# Designing a minibinder for a Nocardiaceae acetyltransferase

Target acetyltransferase, possibly a single domain: MASLPSTDETVPGAEPTLRPCRGRTEWPTLVEIWRSAVEATHHFLTPDDIDFYQERIASTYLSAVSLTVATLDDVAVGFSGVAGSNLEMLFIDNAYRGRGVGTALLLTAMAEIPDLRVDVNEQNPQAVGFYEHHGFVTAARSDHDADGRPFPILHLRRADHRPIPR

Starting binder: MTRDEILARFLRLYFWYRNALEDTDDPEEKARLQAEFDALMARMRERFRDDPPFFEKVMAMLYYLQ

Computed backbone of the complex, before any changes:
Amino acid sequence: MASLPSTDETVPGAEPTLRPCRGRTEWPTLVEIWRSAVEATHHFLTPDDIDFYQERIASTYLSAVSLTVATLDDVAVGFSGVAGSNLEMLFIDNAYRGRGVGTALLLTAMAEIPDLRVDVNEQNPQAVGFYEHHGFVTAARSDHDADGRPFPILHLRRADHRPIPR
Amino acid sequence: MTRDEILARFLRLYFWYRNALEDTDDPEEKARLQAEFDALMARMRERFRDDPPFFEKVMAMLYYLQ
């Protein structure tokens, strides 16, 4: 299948289907996907940190983005969130990694938003590599976060692409 | 207003300013947007002055989940 964008030689017939989020009733499911992903990839976060985010921040964050849900056989297995031209969230249930779900979500966002941008924690090289594989390059680097702490962020955009003025 | 309502308003403004700063090429306009964003951050730090670890955790989570 020349049209598959993943390096992961996935089994035919297991293609994700993408749709908009069904609304607030689906948010608990998205939080569970988020939690699965974070526990598997962000080992420096304590269970209390994850509980804090889930209880106090997640619904607010979900309300701030336009959500796309990826399903396999009608089971939600991943989601993305976009605000303006920025991809703010991309999470895959850990049990479903390596099946092209993240690629499907990213390519769909890129098709809908040709000047899509992504901010990535420089200390997350797996995420940086994923975006670079899909044609993103570092356009700028911030040495500090918005609160002035030394948490470097890479500002990625598509190679040979310029933001469209508003 | 509740803490959750304050956070929701902050997060919407935070994303708006980040997008606006990325979309703006005019240096004078960019400087003005940056000053407004800095003022928002200062207001949020003052708003949570009696619980600074709470706001720091909010900002750290936004960073660590990128």

All structures and binding outcomes here are computed predictions, not measurements.

## 1. Binder positions 4 and 15

What follows from changing Asp4 to Lys and Phe15 to Trp?

Result: Predicted binding is reduced, and the variant's placement is uncertain. In the starting design, both residues contact the target from helix 1: Asp4 pairs with Arg56, and Phe15 rests against Tyr61, Ala64 and Glu88. Charge reversal or a bulkier ring could be responsible.

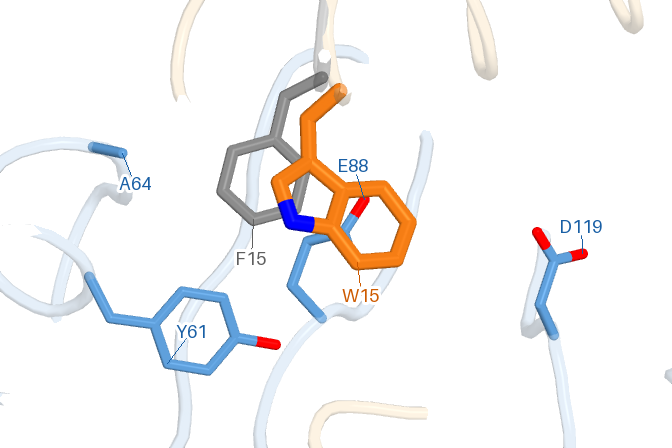
Phe15 to Trp, overlaid on the earlier pose near target Tyr61, Ala64 and Glu88, with the old side chain gray, the new orange and the target blue. Dashes in these pictures mark polar contacts in a single prediction; only those that persist from model to model count as bonds in the text.

## 2. Binder positions 19 and 59

What about Asn19 to His with Met59 to Asn?

Result: The pair is predicted to impair binding, with no reliable pose. Asn19 hydrogen-bonds to target Asn86 and the Ala83 backbone, an arrangement a ring may not reproduce. Met59, in helix 3, only grazes the target.

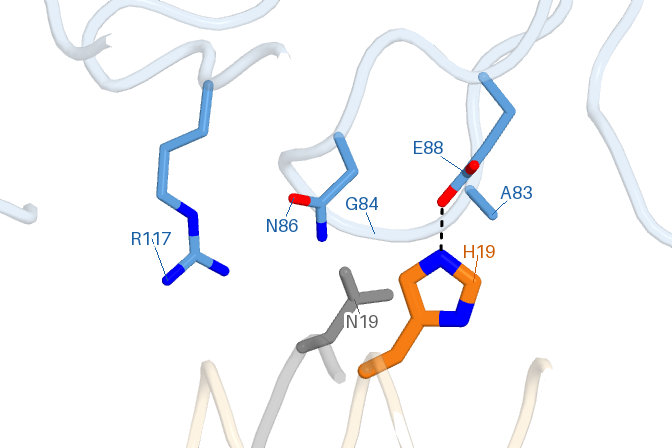
Asn19 to His near target Ala83 and Asn86.

## 3. Binder positions 22 and 66

How do Glu22 to Arg and Gln66 to Asn fare?

Result: Predicted binding is improved, and this variant becomes the baseline. Glu22 sits near the target's like-charged Asp119; arginine removes that mismatch and hydrogen-bonds to target Asn86, though it too has a like-charged neighbor, Arg117. The shorter terminal Asn66 trades packing on target Asp119 and Val120 for hydrogen bonds to Tyr131 and the Leu87 backbone. Either substitution could explain the gain.

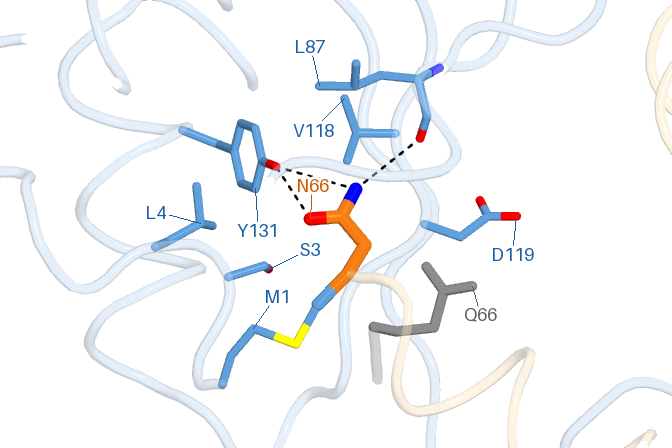
Gln66 to Asn near target Leu87 and Tyr131.

## 4. Binder positions 15 and 45

What happens with Phe15 to His and Arg45 to Gln?

Result: Predicted binding is sharply reduced, and no dependable pose emerges. Histidine offers target Ala64 and Ala83 a more polar ring, while neutral glutamine in helix 2 cannot keep the salt bridge to target Asp147. Both may matter.

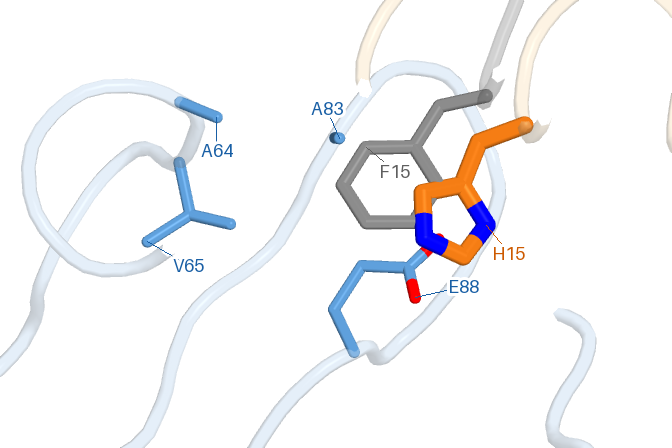
Phe15 to His near target Ala64, Ala83 and Glu88.

## 5. Binder positions 7 and 56

What is the effect of Leu7 to Tyr and Glu56 to Tyr?

Result: Predicted binding is essentially unchanged, so the baseline stays. Tyr7 keeps leucine's contact with target Thr60 and adds a hydrogen bond to Tyr61. Tyr56 sheds a like-charge encounter with target Asp147 but loses a salt bridge and hydrogen bond to Arg149. These effects may cancel.

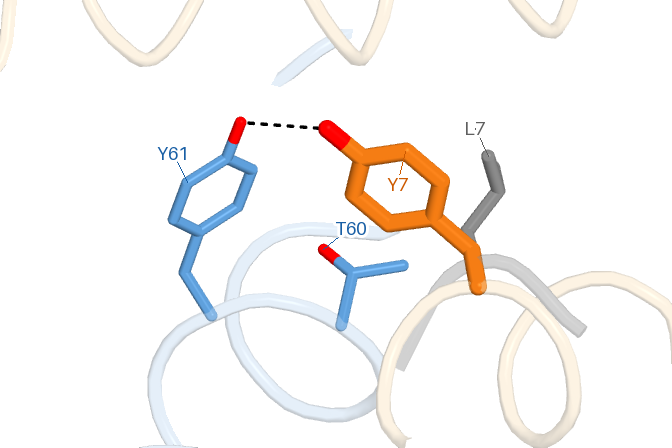
Leu7 to Tyr near target Thr60 and Tyr61.

## 6. Binder positions 62 and 65

How does the binder take Leu62 to Val and Leu65 to Ile?

Result: The combination is computed to be unfavorable. Val62 engages target Tyr61 more closely, but in the binder's tail, Ile65 loses leucine's packing on target Met89 and merely brushes Phe91. Branching nearer the backbone may fit poorly there.

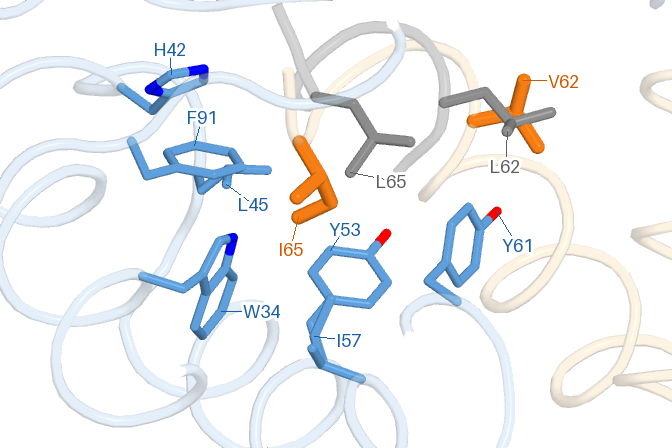
Leu65 to Ile and Leu62 to Val near target Tyr61 and Phe91.

## 7. Binder positions 12 and 64

What comes of Arg12 to Met and Tyr64 to Met?

Result: Predicted binding is reduced. Met12 still touches target Ala64, and Met64 retains target His42, Phe44 and Leu45 while adding Tyr53. The contacts do not explain the decline.

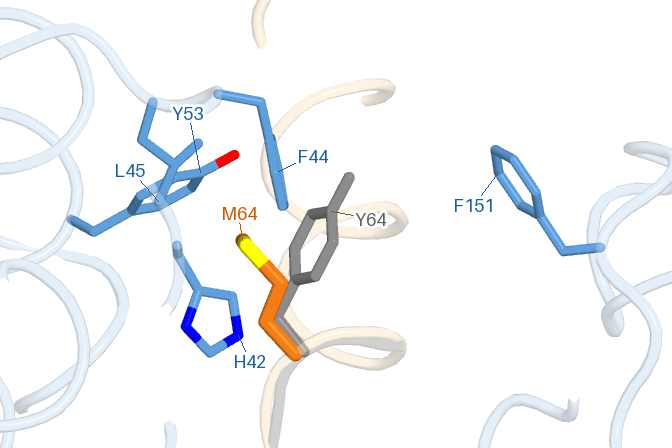
Tyr64 to Met near target His42, Phe44 and Leu45.

## 8. Binder positions 57 and 58

What if Lys57 changes to Phe and Val58 to Met?

Result: These helix 3 substitutions are predicted to impair binding greatly, leaving the pose uncertain. Phenylalanine cannot reproduce lysine's salt bridge to target Asp49, and both larger side chains might crowd target Phe52, which the originals touch.

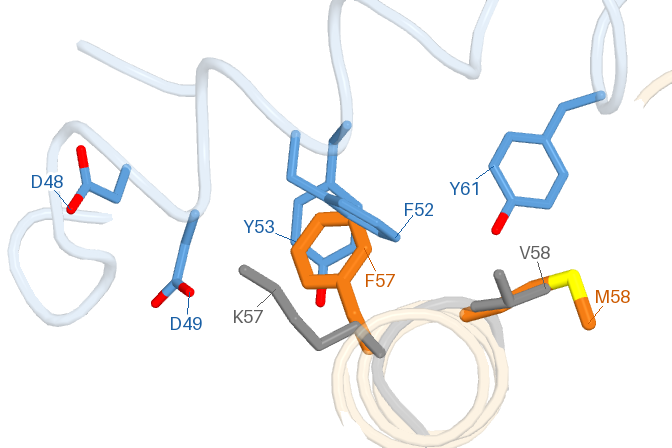
Lys57 to Phe and Val58 to Met, overlaid on the earlier pose near target Asp49 and Phe52.

## 9. Binder positions 22 and 54

How do Arg22 to Glu and Phe54 to Tyr compare with the baseline?

Result: Predicted binding is reduced. Glu22 gains a salt bridge to target Arg117 but loses the hydrogen bond to Asn86. Tyr54 keeps phenylalanine's contacts with target Phe52 and Arg56. With variant 3, this suggests that arginine suits position 22, although neither variant isolates it.

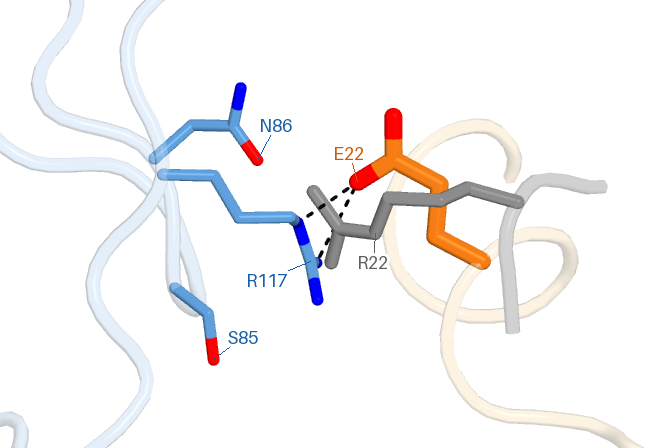
Arg22 to Glu near target Asn86 and Arg117.

## 10. Binder positions 57 and 64

What do Lys57 to His and Tyr64 to Ile do?

Result: They are computed to be strongly unfavorable, with no trustworthy placement. Histidine lacks lysine's reach toward target Asp49, and isoleucine lacks the flat ring that lies against target His42 and Phe44. Either might contribute.

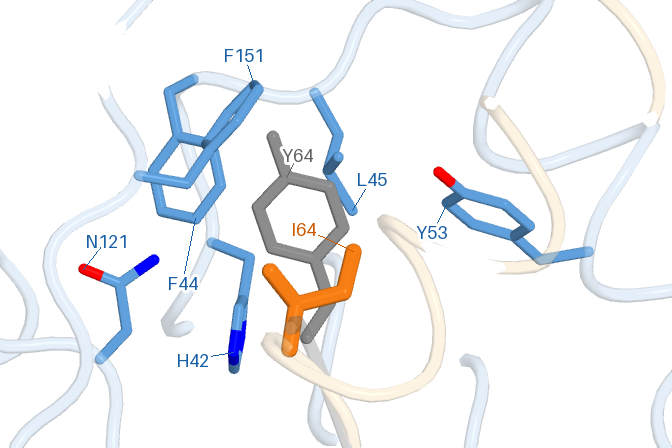
Tyr64 to Ile near target His42 and Phe44.

## 11. Binder positions 45 and 57

What results from Arg45 to Lys and Lys57 to Ala?

Result: Predicted binding is reduced. Lys45 preserves the salt bridge to target Asp147. Ala57 touches target Phe52 and Tyr53 but no longer reaches Asp49, so side-chain length may matter. Binder Asp4 also loses contact with target Ser59 and Thr60.

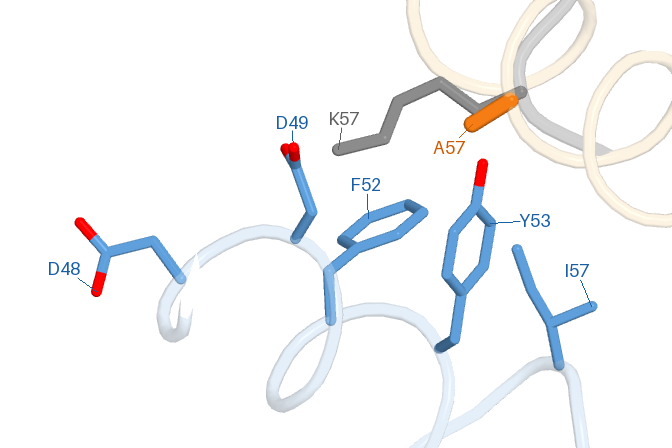
Lys57 to Ala near target Asp49, Phe52 and Tyr53.

## 12. Binder positions 18 and 34

What about Arg18 to Lys together with Gln34 to Arg?

Result: The pair is predicted to improve binding, and both substitutions enter the baseline. Lys18 leaves target Asn86 but keeps the salt bridges to Glu88 and Asp119, while binder Asn19 gains a hydrogen bond to target Glu88. In helix 2, where glutamine makes no lasting contact, Arg34 hydrogen-bonds to the target's Ala146 backbone. Either new bond could help.

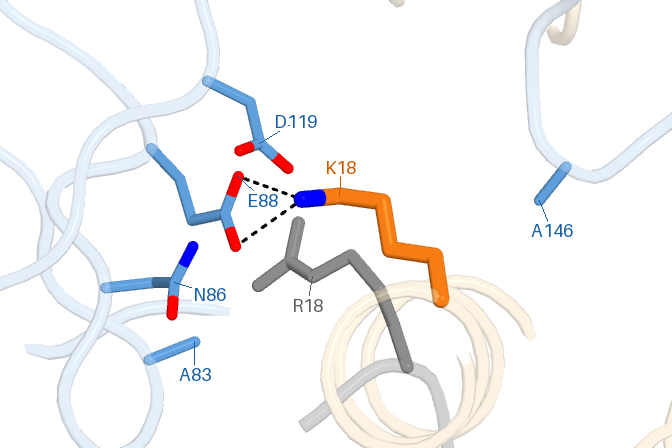
Arg18 to Lys near target Glu88 and Asp119.

## 13. Binder positions 21 and 64

How do Leu21 to Ile and Tyr64 to Gln perform?

Result: Predicted binding is greatly reduced. Neither residue at position 21 steadily touches the target. Gln64 keeps target Phe44 and forms a backbone hydrogen bond to His42, but loses packing on His42 and Leu45. The missing ring is the likelier cause, though Ile21 could disturb the fold.

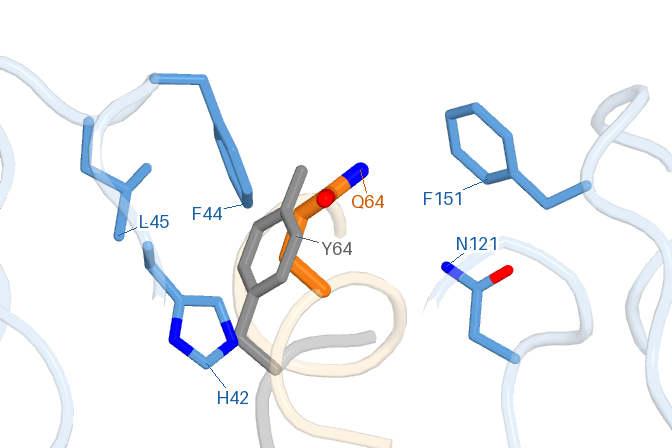
Tyr64 to Gln near target His42, Phe44 and Leu45.

## 14. Binder positions 59 and 64

What happens when Met59 to Leu accompanies Tyr64 to Gln?

Result: This pairing is computed to be highly unfavorable. Leu59 trades packing on target Asp147 for a backbone hydrogen bond to Arg149. Gln64 hydrogen-bonds to target Tyr53 but again loses tyrosine's broad packing. Two large declines sharing this substitution point toward position 64.

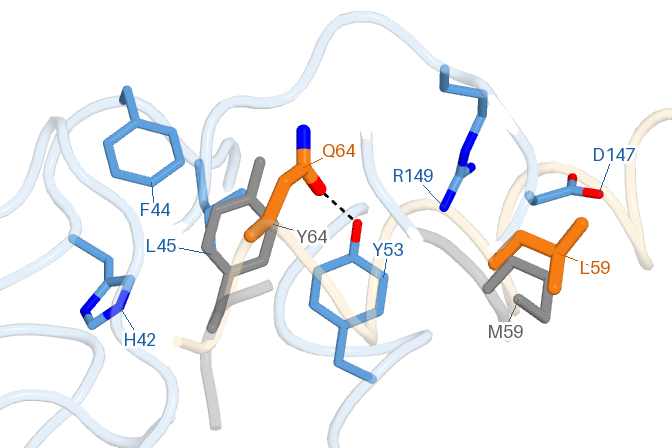
Tyr64 to Gln and Met59 to Leu near target Phe44, Tyr53 and Arg149.

## 15. Binder positions 57 and 63

What follows from Lys57 to Met and Tyr63 to Pro?

Result: Predicted binding is improved, giving a new baseline. Lys57 by now lacks its salt bridge and packs only on target Phe52; methionine, similarly long but uncharged, also covers Asp49 and Tyr53. Pro63 keeps target Phe151, adds Arg149 and may stiffen the tail. The credit cannot be divided.

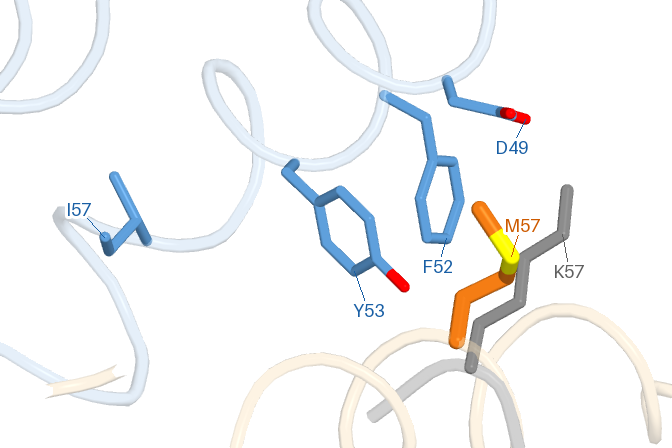
Lys57 to Met near target Asp49, Phe52 and Tyr53.

## 16. Binder positions 15 and 62

How do Phe15 to Tyr and Leu62 to Phe affect the complex?

Result: They are predicted to impair binding severely, and the pose is unresolved. Phe15 nestles among target Ala64, Val65, Ala83 and Glu88, where a hydroxyl may not fit. Leu62 only skims the target, but a ring there might disrupt local packing.

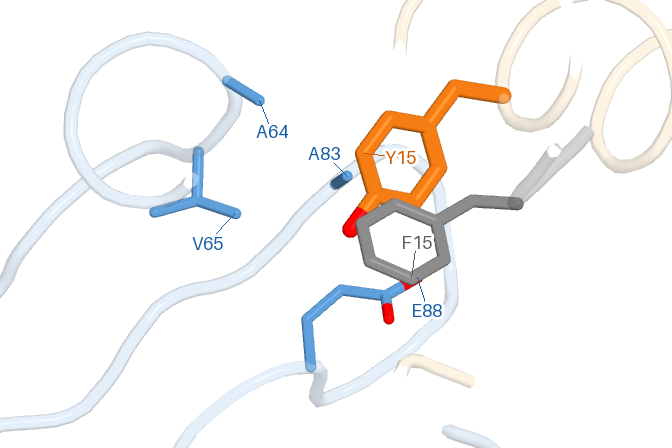
Phe15 to Tyr near target Ala64, Val65 and Ala83.

## 17. Binder positions 34 and 65

What is the outcome of Arg34 to Met and Leu65 to Ile?

Result: Predicted binding is much reduced, with no reliable pose. Methionine cannot donate arginine's hydrogen bond to target Ala146. Isoleucine may also disturb Leu65's packing on target Tyr61, Met89 and Phe91 and its backbone pairing with Leu90, consistent with variant 6.

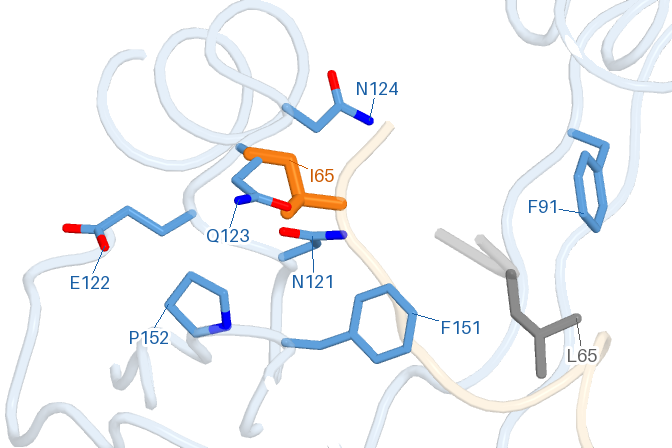
Leu65 to Ile, overlaid on the earlier pose near target Phe91, Asn121 and Phe151.

## 18. Binder positions 15 and 66

What about Phe15 to Leu and Asn66 to Leu?

Result: The two are computed to be very unfavorable, and placement is doubtful. Leucine may underfill the ring's site at position 15, and at position 66 it cannot make asparagine's side-chain hydrogen bonds to the backbone of target Leu87 and Asp119.

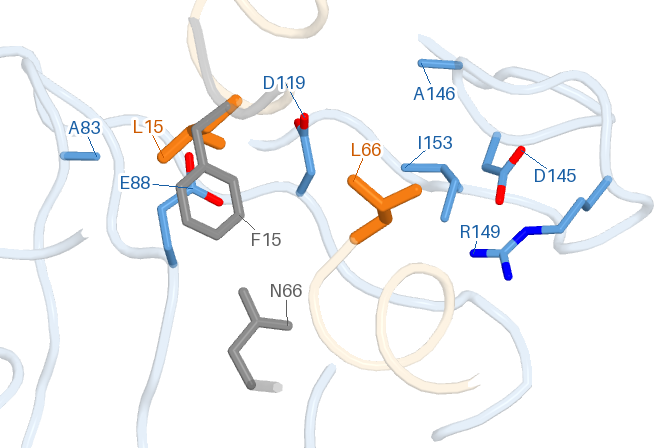
Asn66 to Leu and Phe15 to Leu, overlaid on the earlier pose near target Ala83, Glu88 and Asp119.

## 19. Binder positions 18 and 57

How do Lys18 to Arg and Met57 to Arg fare?

Result: Predicted binding is sharply reduced. Arg18 keeps target Glu88 but loses the salt bridge to Asp119. Arg57 gains salt bridges to target Asp48 and Asp49 while giving up Tyr53, and binder Leu65 loses its backbone bond to target Leu90. The new charge pairs apparently cannot offset these losses.

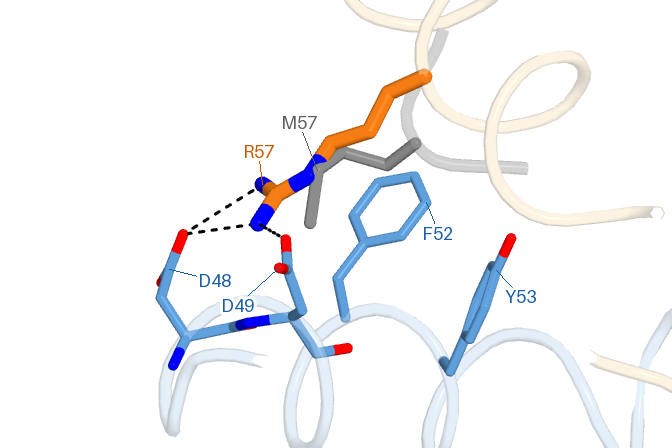
Met57 to Arg near target Asp48, Asp49 and Tyr53.

## What the predictions favor

The best design is variant 15, with a confidently modelled interface and predicted binding much improved over the start. It carries Arg18 to Lys, Glu22 to Arg, Gln34 to Arg, Lys57 to Met, Tyr63 to Pro and Gln66 to Asn.

Final binder: MTRDEILARFLRLYFWYKNALRDTDDPEEKARLRAEFDALMARMRERFRDDPPFFEMVMAMLPYLN

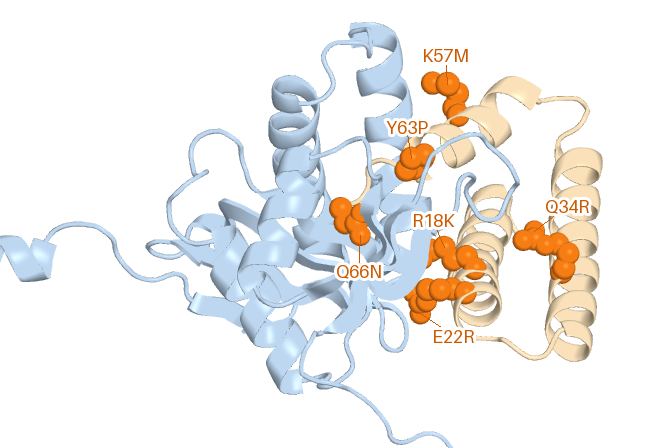
The final complex, with the target pale blue, the binder pale orange and side chains differing from the start as orange spheres.

Because substitutions come in pairs, individual preferences remain inferences. For packing, the predictions favor binder Phe15 against target Ala64, Val65 and Ala83; long, uncharged Met57 across target Phe52 and Tyr53; aromatic Tyr64 against target His42 and Phe44; and Leu65 on target Met89 and Phe91, with Pro63 nearby in the binder's tail.

For polar contacts, they favor binder Lys18 and Arg22 by target Glu88 and Asp119, Asn19 by target Asn86 and Glu88, Arg34 and a positive residue 45 facing the target's Ala146–Asp147 loop, and a short amide at position 66 bonding to the target backbone.

They argue against replacing binder Phe15 or Tyr64, putting isoleucine at position 65, or placing a ring, alanine or arginine at position 57. Extra salt bridges alone do not ensure better predicted binding.